Interviewer: The binder covers a largely helical surface on an SCP domain-containing protein from the dog hookworm Ancylostoma caninum, where hydrophobic side chains lie among serines and asparagines.

The target sequence is: MAALHFLLPTFVLLSAASAQQAPPAIGGEIQKLPDCSQLGASALPKKIRERLSTGVVVGAGNMKYDCNLEGFASIFLSNRSLYQVYTANMNIIQSEFEDVKTKDYKVRAFIRKAVKSWADLFFEIKGERSLFGCNYKLDGKKYKVVCLYM

The starting minibinder, 68 residues long, is: DEELSPSQIAFLARQTTAAVERLLREIAGDPEKVARVYRHLAEVERTAPDVVDALRRTPLAVHEVAAS

Computed backbone of the complex, before any changes:
């Protein structure tokens, strides 16, 4: 009968409910960023991950960078409906920013504006979250970025 | 909403596989957890059929489940 087909979809929902665990940071002095190469084409370029991570840690305090949140951030930017299904029970807060890309508007300047725009959120989450991860894309004529905090 | 890329589908499939293996350990004999899981799966089946189809073609590591 078709009972086994229903069991497989049940397991998909639980992946959305599962919290991703990162190793605890040793005193916060050893914060090398992962390369997130398991994400393939969905991974941030290294320099963009470094700039976003620096802005978040300076603004919101020491948190561990998590490649699975970087992956979910990629889903957020492409398909909000699927993002919501997969993360519904993970208690994730997001910060997002978008801006029109003009001729001389480079991604470095966009990231600075995004991090600056999140100052109020950073004050609210400081000391309350332990994991974060980000992603970005250039969508037509717009830069878009999101960071997720768990 | 956009179609997911192959790398995005692979990422979600990996998250699903890891959660399924944890679920099999946690829900051994717990019918309340099973019922909650069934409710969530109905929603995912309506909203993410491409990911579900990929998972149906992938064998699970179910060494401790009576699959033999």
């Amino acid at each position: 009968m078709a009972a086994l087909h229903f069991l497989l979809p049940t397991f998909v929902l639980l992946s959305a409910a599962s919290a991703q665990q990162a190793p605890p940071a040793i005193g916060g002095e050893i914060q090398k960023l992962p390369d997130c190469s398991q994400l393939g084409a969905s991974a941030l370029p290294k320099k963009i991950r470094e700039r976003l991570s620096t802005g978040v840690v300076v603004g919101a305090g020491n948190m561990k960078y998590d490649c699975n949140l970087e992956g979910f951030a990629s889903i957020f930017l492409s398909n909000r409906s699927l993002y919501q299904v997969y993360t519904a029970n993970m208690n994730i807060i997001q910060s997002e920013f978008e801006d029109v890309k003009t001729k001389d508007y480079k991604v470095r300047a966009f990231i600075r504006k995004a991090v600056k725009s999140w100052a109020d959120l950073f004050f609210e989450i400081k000391g309350e979250r332990s994991l974060f991860g980000c992603n970005y894309k250039l969508d037509g004529k717009k830069y878009k970025v999101v960071c997720l905090y768990m | 909403d956009e179609e997911l890329s192959p790398s995005q589908i692979a990422f979600l499939a990996r998250q699903t596989t890891a959660a399924v293996e944890r679920l099999l350990r946690e829900i051994a004999g717990d019918p309340e957890k099973v019922a909650r899981v069934y409710r969530h799966l109905a929603e995912v089946e309506r909203t993410a059929p491409d990911v579900v189809d990929a998972l149906r073609r992938t064998p699970l590591a179910v060494h401790e489940v009576a699959a033999s």

How do they meet?

Designer: All structures and binding outcomes here are computed predictions, not measurements. The binder's opening loop lies along target residues Ser78 to Leu82. Its first helix crosses the target's Phe72 and Ile75, while its second and third helices reach the target's N-terminal region.

Interviewer: Does the first trial, Leu41Lys + Thr58Ile, bring about stronger binding than the starting design's?

Designer: Yes, predicted binding is much stronger, and this becomes the parent sequence, the one we build on. In the second helix, Leu41 rests against the target's Leu8, Pro9 and Thr10, whereas lysine finds no lasting partner. Position 58, in the third helix, has none before or after. The binder repositions, bringing its Leu55, Arg56 and Pro59 to the target's Tyr86, Leu82 and Val85. That new fit may explain the gain, but neither mutation can be credited alone.

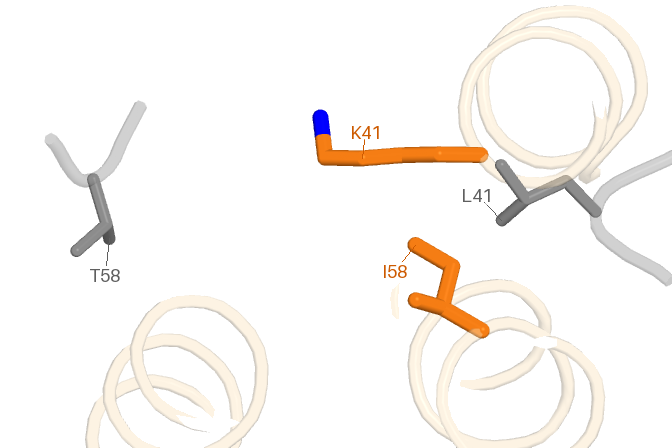
Leu41Lys + Thr58Ile, old binder overlaid on the new pose, with old side chains gray, new ones orange and no target residues (blue elsewhere) near enough to draw. Only one of the repeated predictions is pictured each time, with dashes for its possible hydrogen bonds; a bond that most other predictions lack is treated as absent in the text.

Interviewer: If you tried Thr17Arg + Lys41Leu, what would you anticipate for binding?

Designer: A predicted improvement, so both carry forward. In the first helix, Thr17 has no stable contact, but the longer arginine reaches the target's Leu13 and hydrogen-bonds to its Ser18. The restored Leu41 meets the target's Phe11, a natural hydrophobic pairing. Either could help, as could an accompanying change of pose.

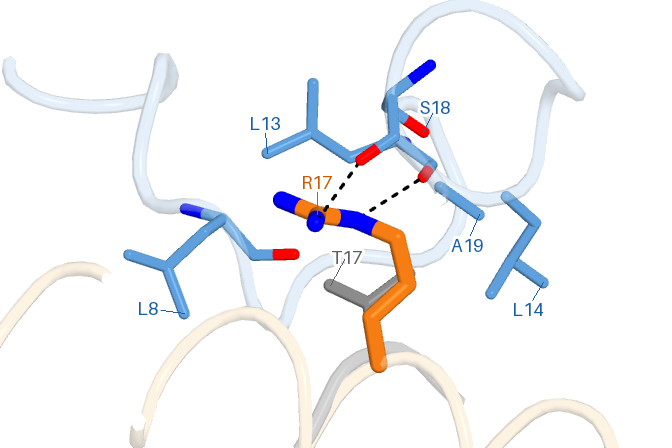
Thr17Arg, old binder overlaid on the new pose, near target Leu13, Leu14 and Ser18.

Interviewer: Explain briefly how Glu3Pro + Arg17Thr + Pro59Met changes binding.

Designer: It boosts predicted binding and gives a new parent sequence. Loop position 3 stays out of contact, and Thr17 gives up arginine's hold on the target's Leu13 and Ser18. Met59 keeps proline's contact with target Tyr86 but not Val85. As the binder resettles, its Ile58 meets target Phe11 and its His63 hydrogen-bonds to the backbone of target Val85. Removing a proline may let the third helix sit better, though this trial doesn't isolate that.

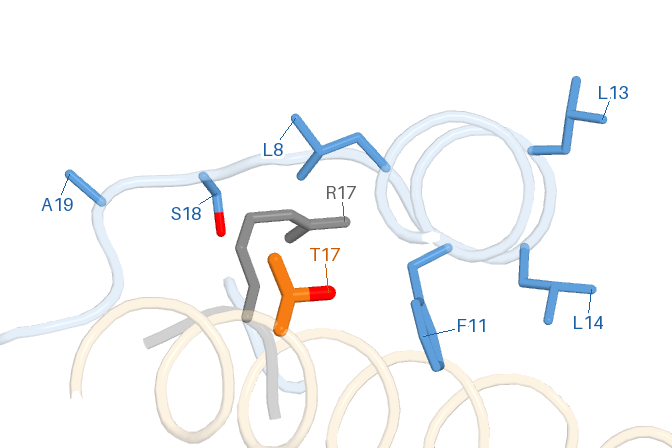
Arg17Thr among target Phe11, Leu13, Leu14 and Ser18.

Interviewer: Which direction does binding move with Ala35Gly + Pro49Leu + Arg57Gln?

Designer: Sharply downward in the prediction, so the parent sequence stays. None of these positions steadily touches the target, before or after. Binder Ile58 leaves target Phe11 and binder Glu45 gains target Phe6, which hardly explains the drop. Perhaps Pro49 shapes the loop between the second and third helices.

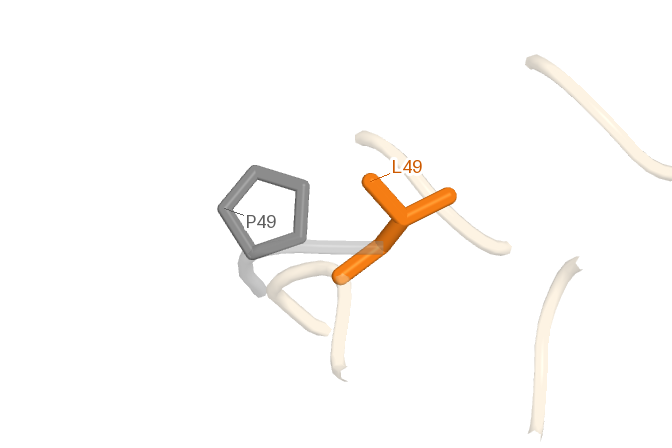
Pro49Leu, old binder overlaid on the new pose, with no target residue near enough to draw.

Interviewer: Before I put Pro3Ala + Ala35Gly on the order sheet, does it hurt binding?

Designer: No, it's predicted to be essentially neutral, and it isn't kept. Neither position engages the target in either form, though the pose moves and binder Ile58 again leaves target Phe11. Since Gly35 is tolerated here, suspicion for the previous decline falls more on Pro49Leu or Arg57Gln.

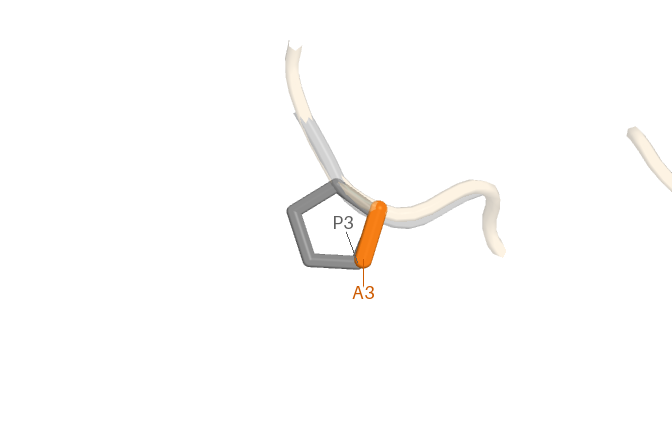
Pro3Ala, with no target residue within drawing range.

Interviewer: Does Glu2Leu + Glu45Gln bind more strongly than the parent sequence?

Designer: No, modelled binding matches the parent sequence, which we retain. Glu2 makes a backbone hydrogen bond with target Ser78 and a salt bridge with target Lys137, while leucine only grazes both. Glu2 also lies near the target's negative Asp139, so lost repulsion may offset lost attraction. Position 45, in the second helix, just skims the target either way.

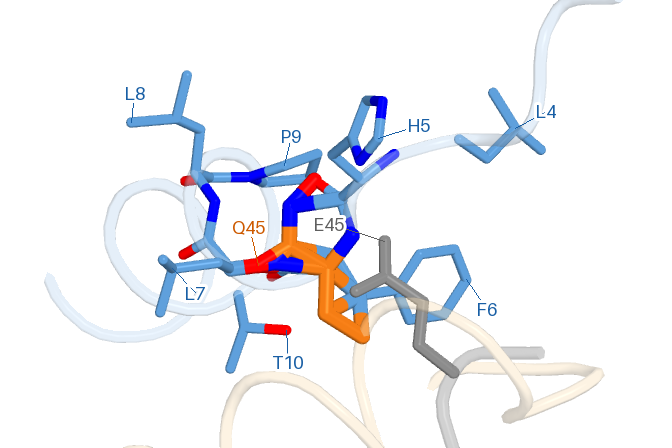
Glu45Gln beside the target stretch from Leu4 to Thr10.

Interviewer: What outcome would you anticipate from Asp1His + Leu12Lys?

Designer: A large predicted decline, so both are dropped. Asp1 hydrogen-bonds to the target's Ser81 and Arg80 backbone, and Leu12, in the first helix, nestles against the target's Ile75, Leu82 and Tyr86. The variant can't be placed reliably, so its contacts are unknown. Pushing a charge into that hydrophobic patch is a plausible cause, but His1 may contribute.

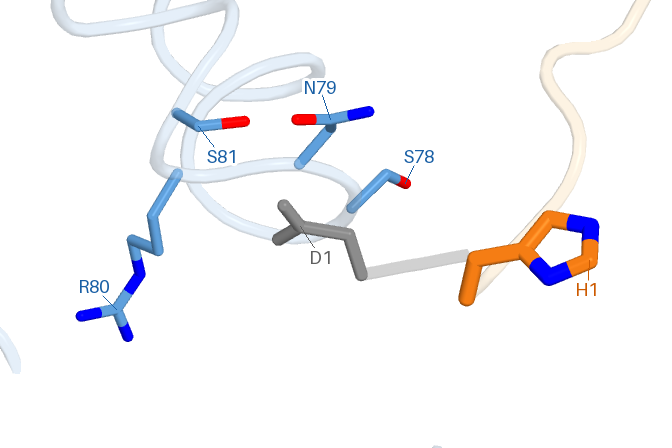
Asp1His, variant overlaid on the earlier pose, beside target Ser78 to Ser81.

Interviewer: How does Asp1Glu + Ala13Glu change binding?

Designer: It leaves predicted binding as is, and neither is adopted. Glu1 keeps the contacts with target Asn79 and Ser81 but loses the bond to Arg80. In the first helix, Ala13 brushes target Phe11 and Ser15, whereas Glu13 reaches target Phe6 in an altered pose. The longer acid seems acceptable at the binder's tip.

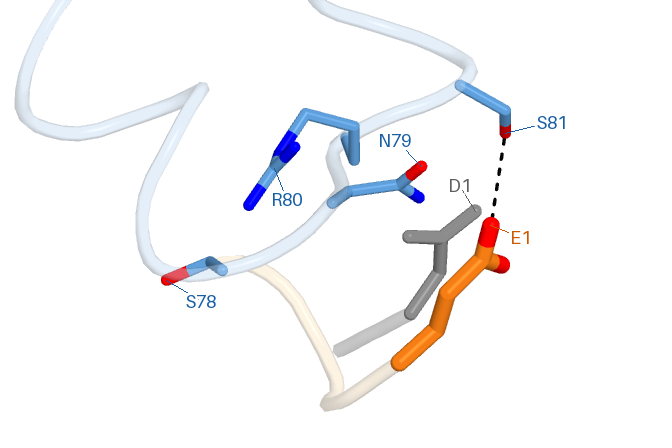
Asp1Glu beside target Asn79, Arg80 and Ser81.

Interviewer: Which way does binding move with Arg14Gln + Ile58Val?

Designer: Downward, by prediction, so the parent sequence stands. In the first helix, Arg14 hydrogen-bonds to the backbone of target Gln38, while the shorter glutamine bonds to target Ser42. Val58 loses isoleucine's contact with target Phe11. The binder also shifts, parting its Leu4 from target Leu82 and breaking its His63 bond to target Asn89. Those losses at positions 4, 58 and 63 also occur in the preceding neutral trial, which points tentatively to Gln14.

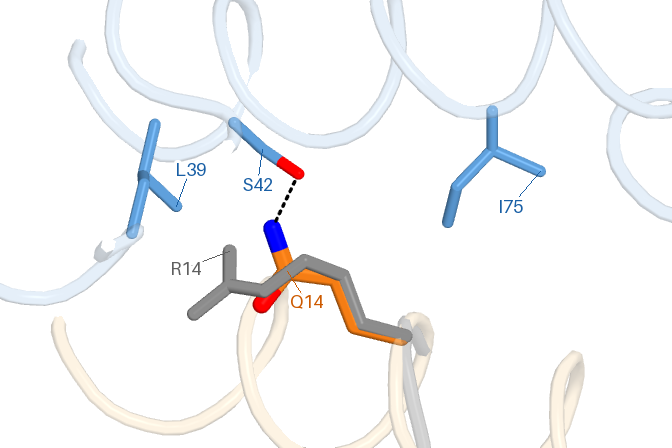
Arg14Gln, old binder overlaid on the new pose, near target Leu39, Ser42 and Ile75.

Interviewer: Before I order Asp1Glu + Glu45Arg + Val52Ile, does binding suffer?

Designer: No, the computed effect is about neutral, and the parent sequence remains. Glu1 again holds target Asn79 and Ser81. Arg45 leans on target Thr10, which glutamate only skims, and position 52 in the third helix grazes target Leu82 with either side chain. Even a charge reversal at 45 appears tolerated.

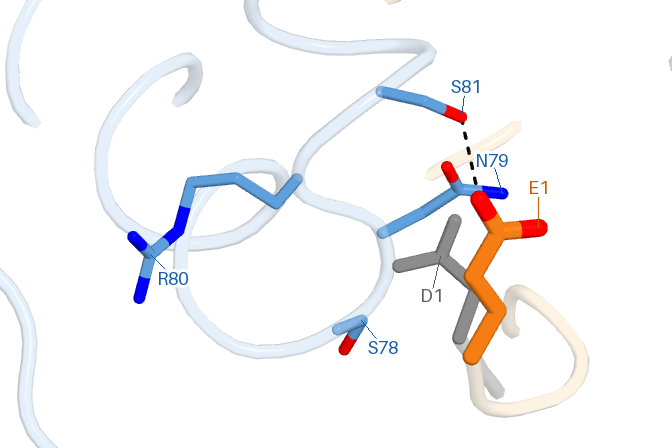
Asp1Glu with target residues Ser78 to Ser81.

Interviewer: Does Glu2Gln + Ile58Val strengthen binding?

Designer: No, expected binding stays level, so neither is kept. Gln2 preserves the backbone bond to target Ser78 and trades the salt bridge for hydrogen bonds to target Lys137 and Asp139, as an amide can pair with either charge. Val58 has no lasting contact, and its tolerance here adds to the suspicion of Arg14Gln.

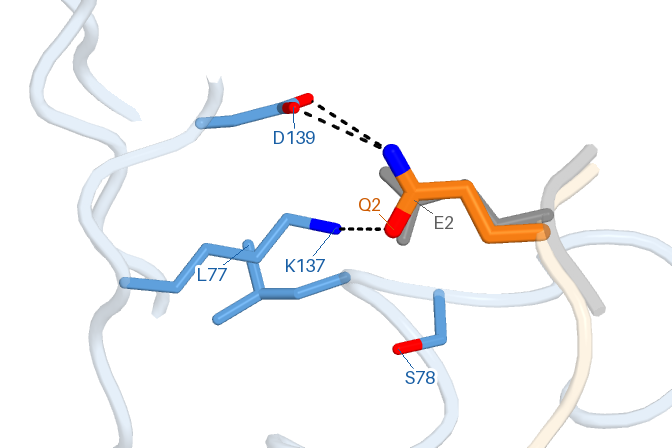
Glu2Gln near target Ser78, Lys137 and Asp139.

Interviewer: If you tried Glu2Ile + Phe11Ile, what would you expect?

Designer: A steep decline in predicted binding, and the pair is discarded. The binder's Phe11, in the first helix, spreads its ring across the target's Leu39, Asn68, Gly71, Phe72 and Ile75. Isoleucine reaches only Ile75. Ile2 loses glutamate's bonds, the pose changes, and binder Gln15 loses its hydrogen bond to target Asn68. Because leucine is tolerated at position 2, I infer that the missing ring matters more.

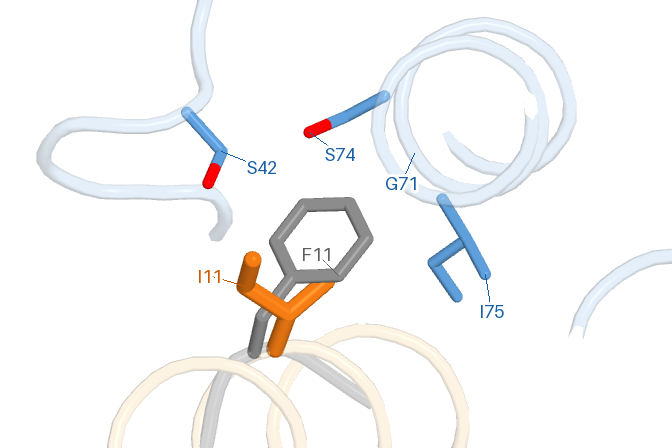
Phe11Ile, old binder overlaid on the new pose, near target Gly71, Ser74 and Ile75.

Interviewer: Explain how Glu2Ile + Phe11Leu + Glu45Ala changes binding.

Designer: It severely erodes predicted binding, so nothing carries forward. No trustworthy arrangement emerges from which to read new contacts. Glu45 has little contact to lose, whereas leucine probably can't cover the surface that the binder's flat Phe11 ring does. Still, this trial and the previous one share Ile2, so its part is unresolved.

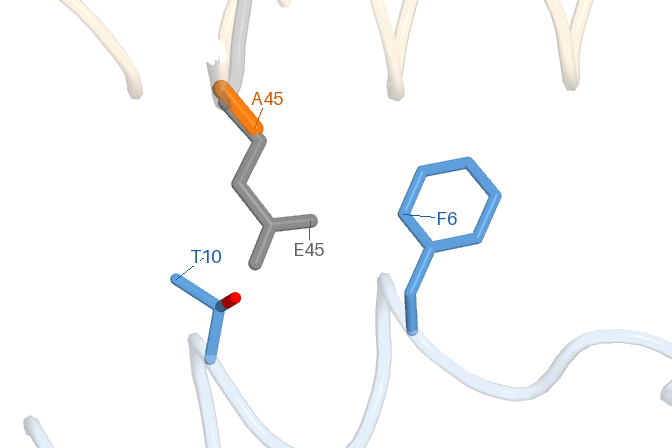
Glu45Ala, variant overlaid on the earlier pose, near target Phe6 and Thr10.

Interviewer: Where does binding move with Ala10Arg + Thr17Arg + Glu45Lys?

Designer: Nowhere; the prediction stays flat and we keep the parent sequence. The original residues lightly brush target Ser15, Phe11, Phe6 and Thr10, and none of the positive replacements finds a steady partner. Arg17 doesn't recover its earlier bond to target Ser18, suggesting that this contact depends on the pose, which moves again here.

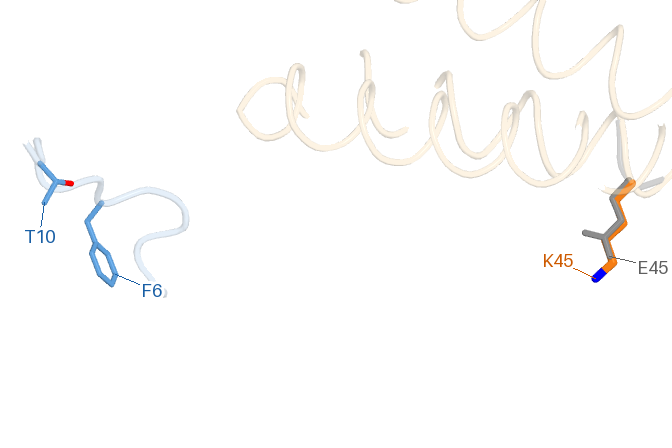
Glu45Lys near target Phe6 and Thr10.

Interviewer: Before Leu60Tyr + His63Phe goes on the order sheet, does it hurt binding?

Designer: No, it's modelled as essentially neutral, and it isn't adopted. Both sit in the third helix. Tyr60 lies against target Val85, as leucine does. Phe63 gives up histidine's hydrogen bonds to the target's Val85 backbone and Asn89, and instead presses against Val85, joined by binder Met59. Added hydrophobic contact may compensate for the lost bonds.

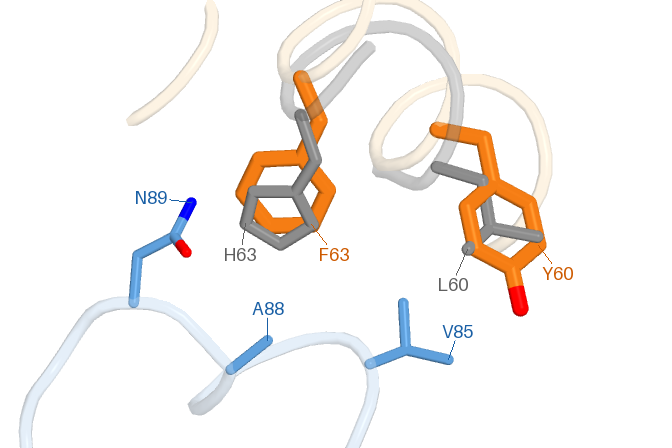
Leu60Tyr + His63Phe beside target Val85, Ala88 and Asn89.

Interviewer: Does Ser5Asp + Gln8Leu + Phe11Met bring about stronger binding?

Designer: No, predicted binding weakens, and the parent sequence stays. In the opening loop, Asp5 hydrogen-bonds to target Ser42, which Ser5 only grazes, but binder Ser7 loses its own bonds there. In the first helix, Leu8 packs more widely than glutamine yet forfeits hydrogen bonds to target Ser74 and Ser78. Met11 retains only target Gly71 and Phe72. This fits a preference for the ring, although the lost hydrogen bonds could also matter.

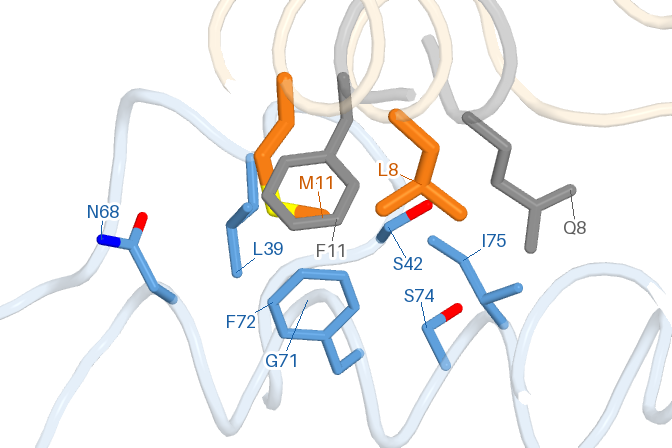
Gln8Leu + Phe11Met near target Gly71, Phe72, Ser74 and Ile75.

Interviewer: What would you anticipate for Glu2Asp + Arg14Tyr?

Designer: Essentially no predicted change, so neither is retained. Asp2 reproduces glutamate's contacts, including the salt bridge to target Lys137. Tyr14 loses the bond to target Gln38 and settles against target Ser18. So that bond appears dispensable, and its loss alone is unlikely to explain the decline in the Gln14 trial.

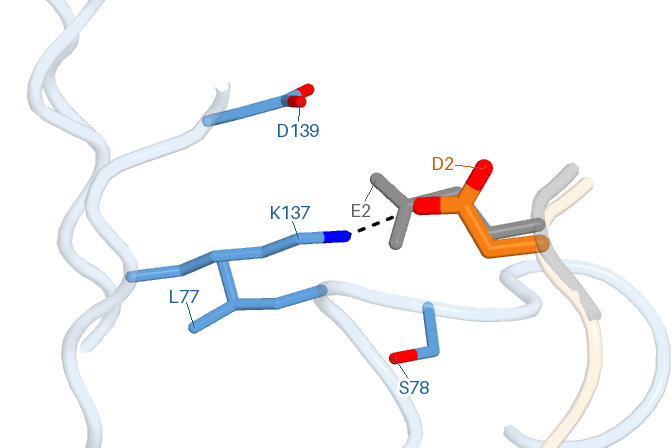
Glu2Asp near target Ser78, Lys137 and Asp139.

Interviewer: Briefly, what does Ala13Val + Arg25His do to binding?

Designer: It leaves computed binding about where it is, and the parent sequence holds. Val13 lacks even alanine's faint contacts, and position 25, further along the first helix, has no steady partner either way. The binder shifts, its Leu4 leaving target Leu82 and its Ile58 leaving target Phe11, again at no apparent cost.

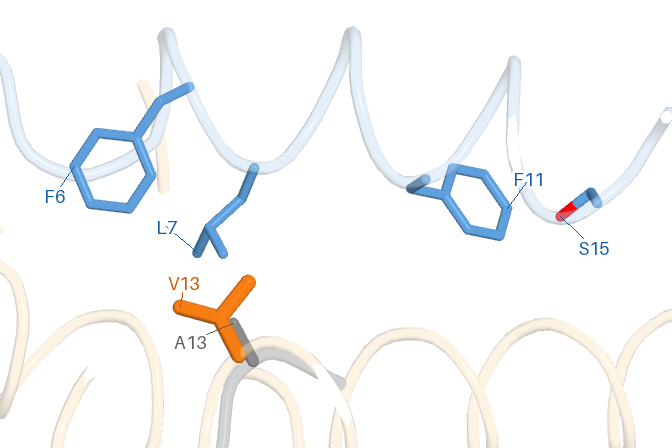
Ala13Val near target Phe6, Leu7, Phe11 and Ser15.

Interviewer: Which design comes out best overall?

Designer: The one from the third trial, predicted to bind far better than the start, with a confidently modelled interface. Since positions 17 and 41 revert, its net change is Glu3Pro + Thr58Ile + Pro59Met.

Its sequence is: DEPLSPSQIAFLARQTTAAVERLLREIAGDPEKVARVYRHLAEVERTAPDVVDALRRIMLAVHEVAAS

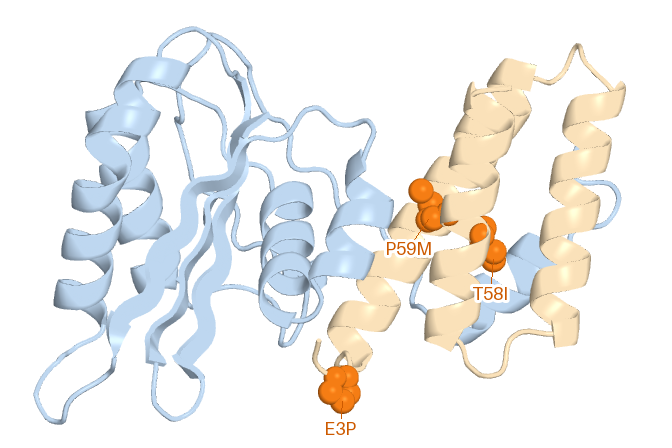
The final complex, target pale blue and binder pale orange, with the Glu3Pro + Thr58Ile + Pro59Met side chains as orange spheres.

Interviewer: So what does this target want from a binder?

Designer: The predictions favor a first helix with aromatic Phe11 and hydrophobic Leu12 covering the target's patch around Phe72, Ile75 and Tyr86. Around them, polar binder residues Ser7, Gln8, Gln15 and Thr16 hydrogen-bond to the target's Ser42, Ser74, Ser78, Asn68 and Tyr86. At the binder's tip, either acid suits position 1, and position 2 needs no salt bridge.

They also favor a third helix that offers hydrophobic side chains, with Leu55 and Ile58 on target Phe11, Met59 on target Tyr86 and Leu60 on target Val85. The Ile58 contact itself appears optional, and binder positions 13, 45, 60 and 63 accept the substitutions tried.

The predictions argue against an aliphatic residue or methionine at binder position 11 and lysine at 12, and more tentatively against leucine at 8, glutamine at 14, isoleucine at 2, histidine at 1, or disturbing Pro49 and Arg57. Every trial combines mutations, so each of these single-position preferences remains an inference.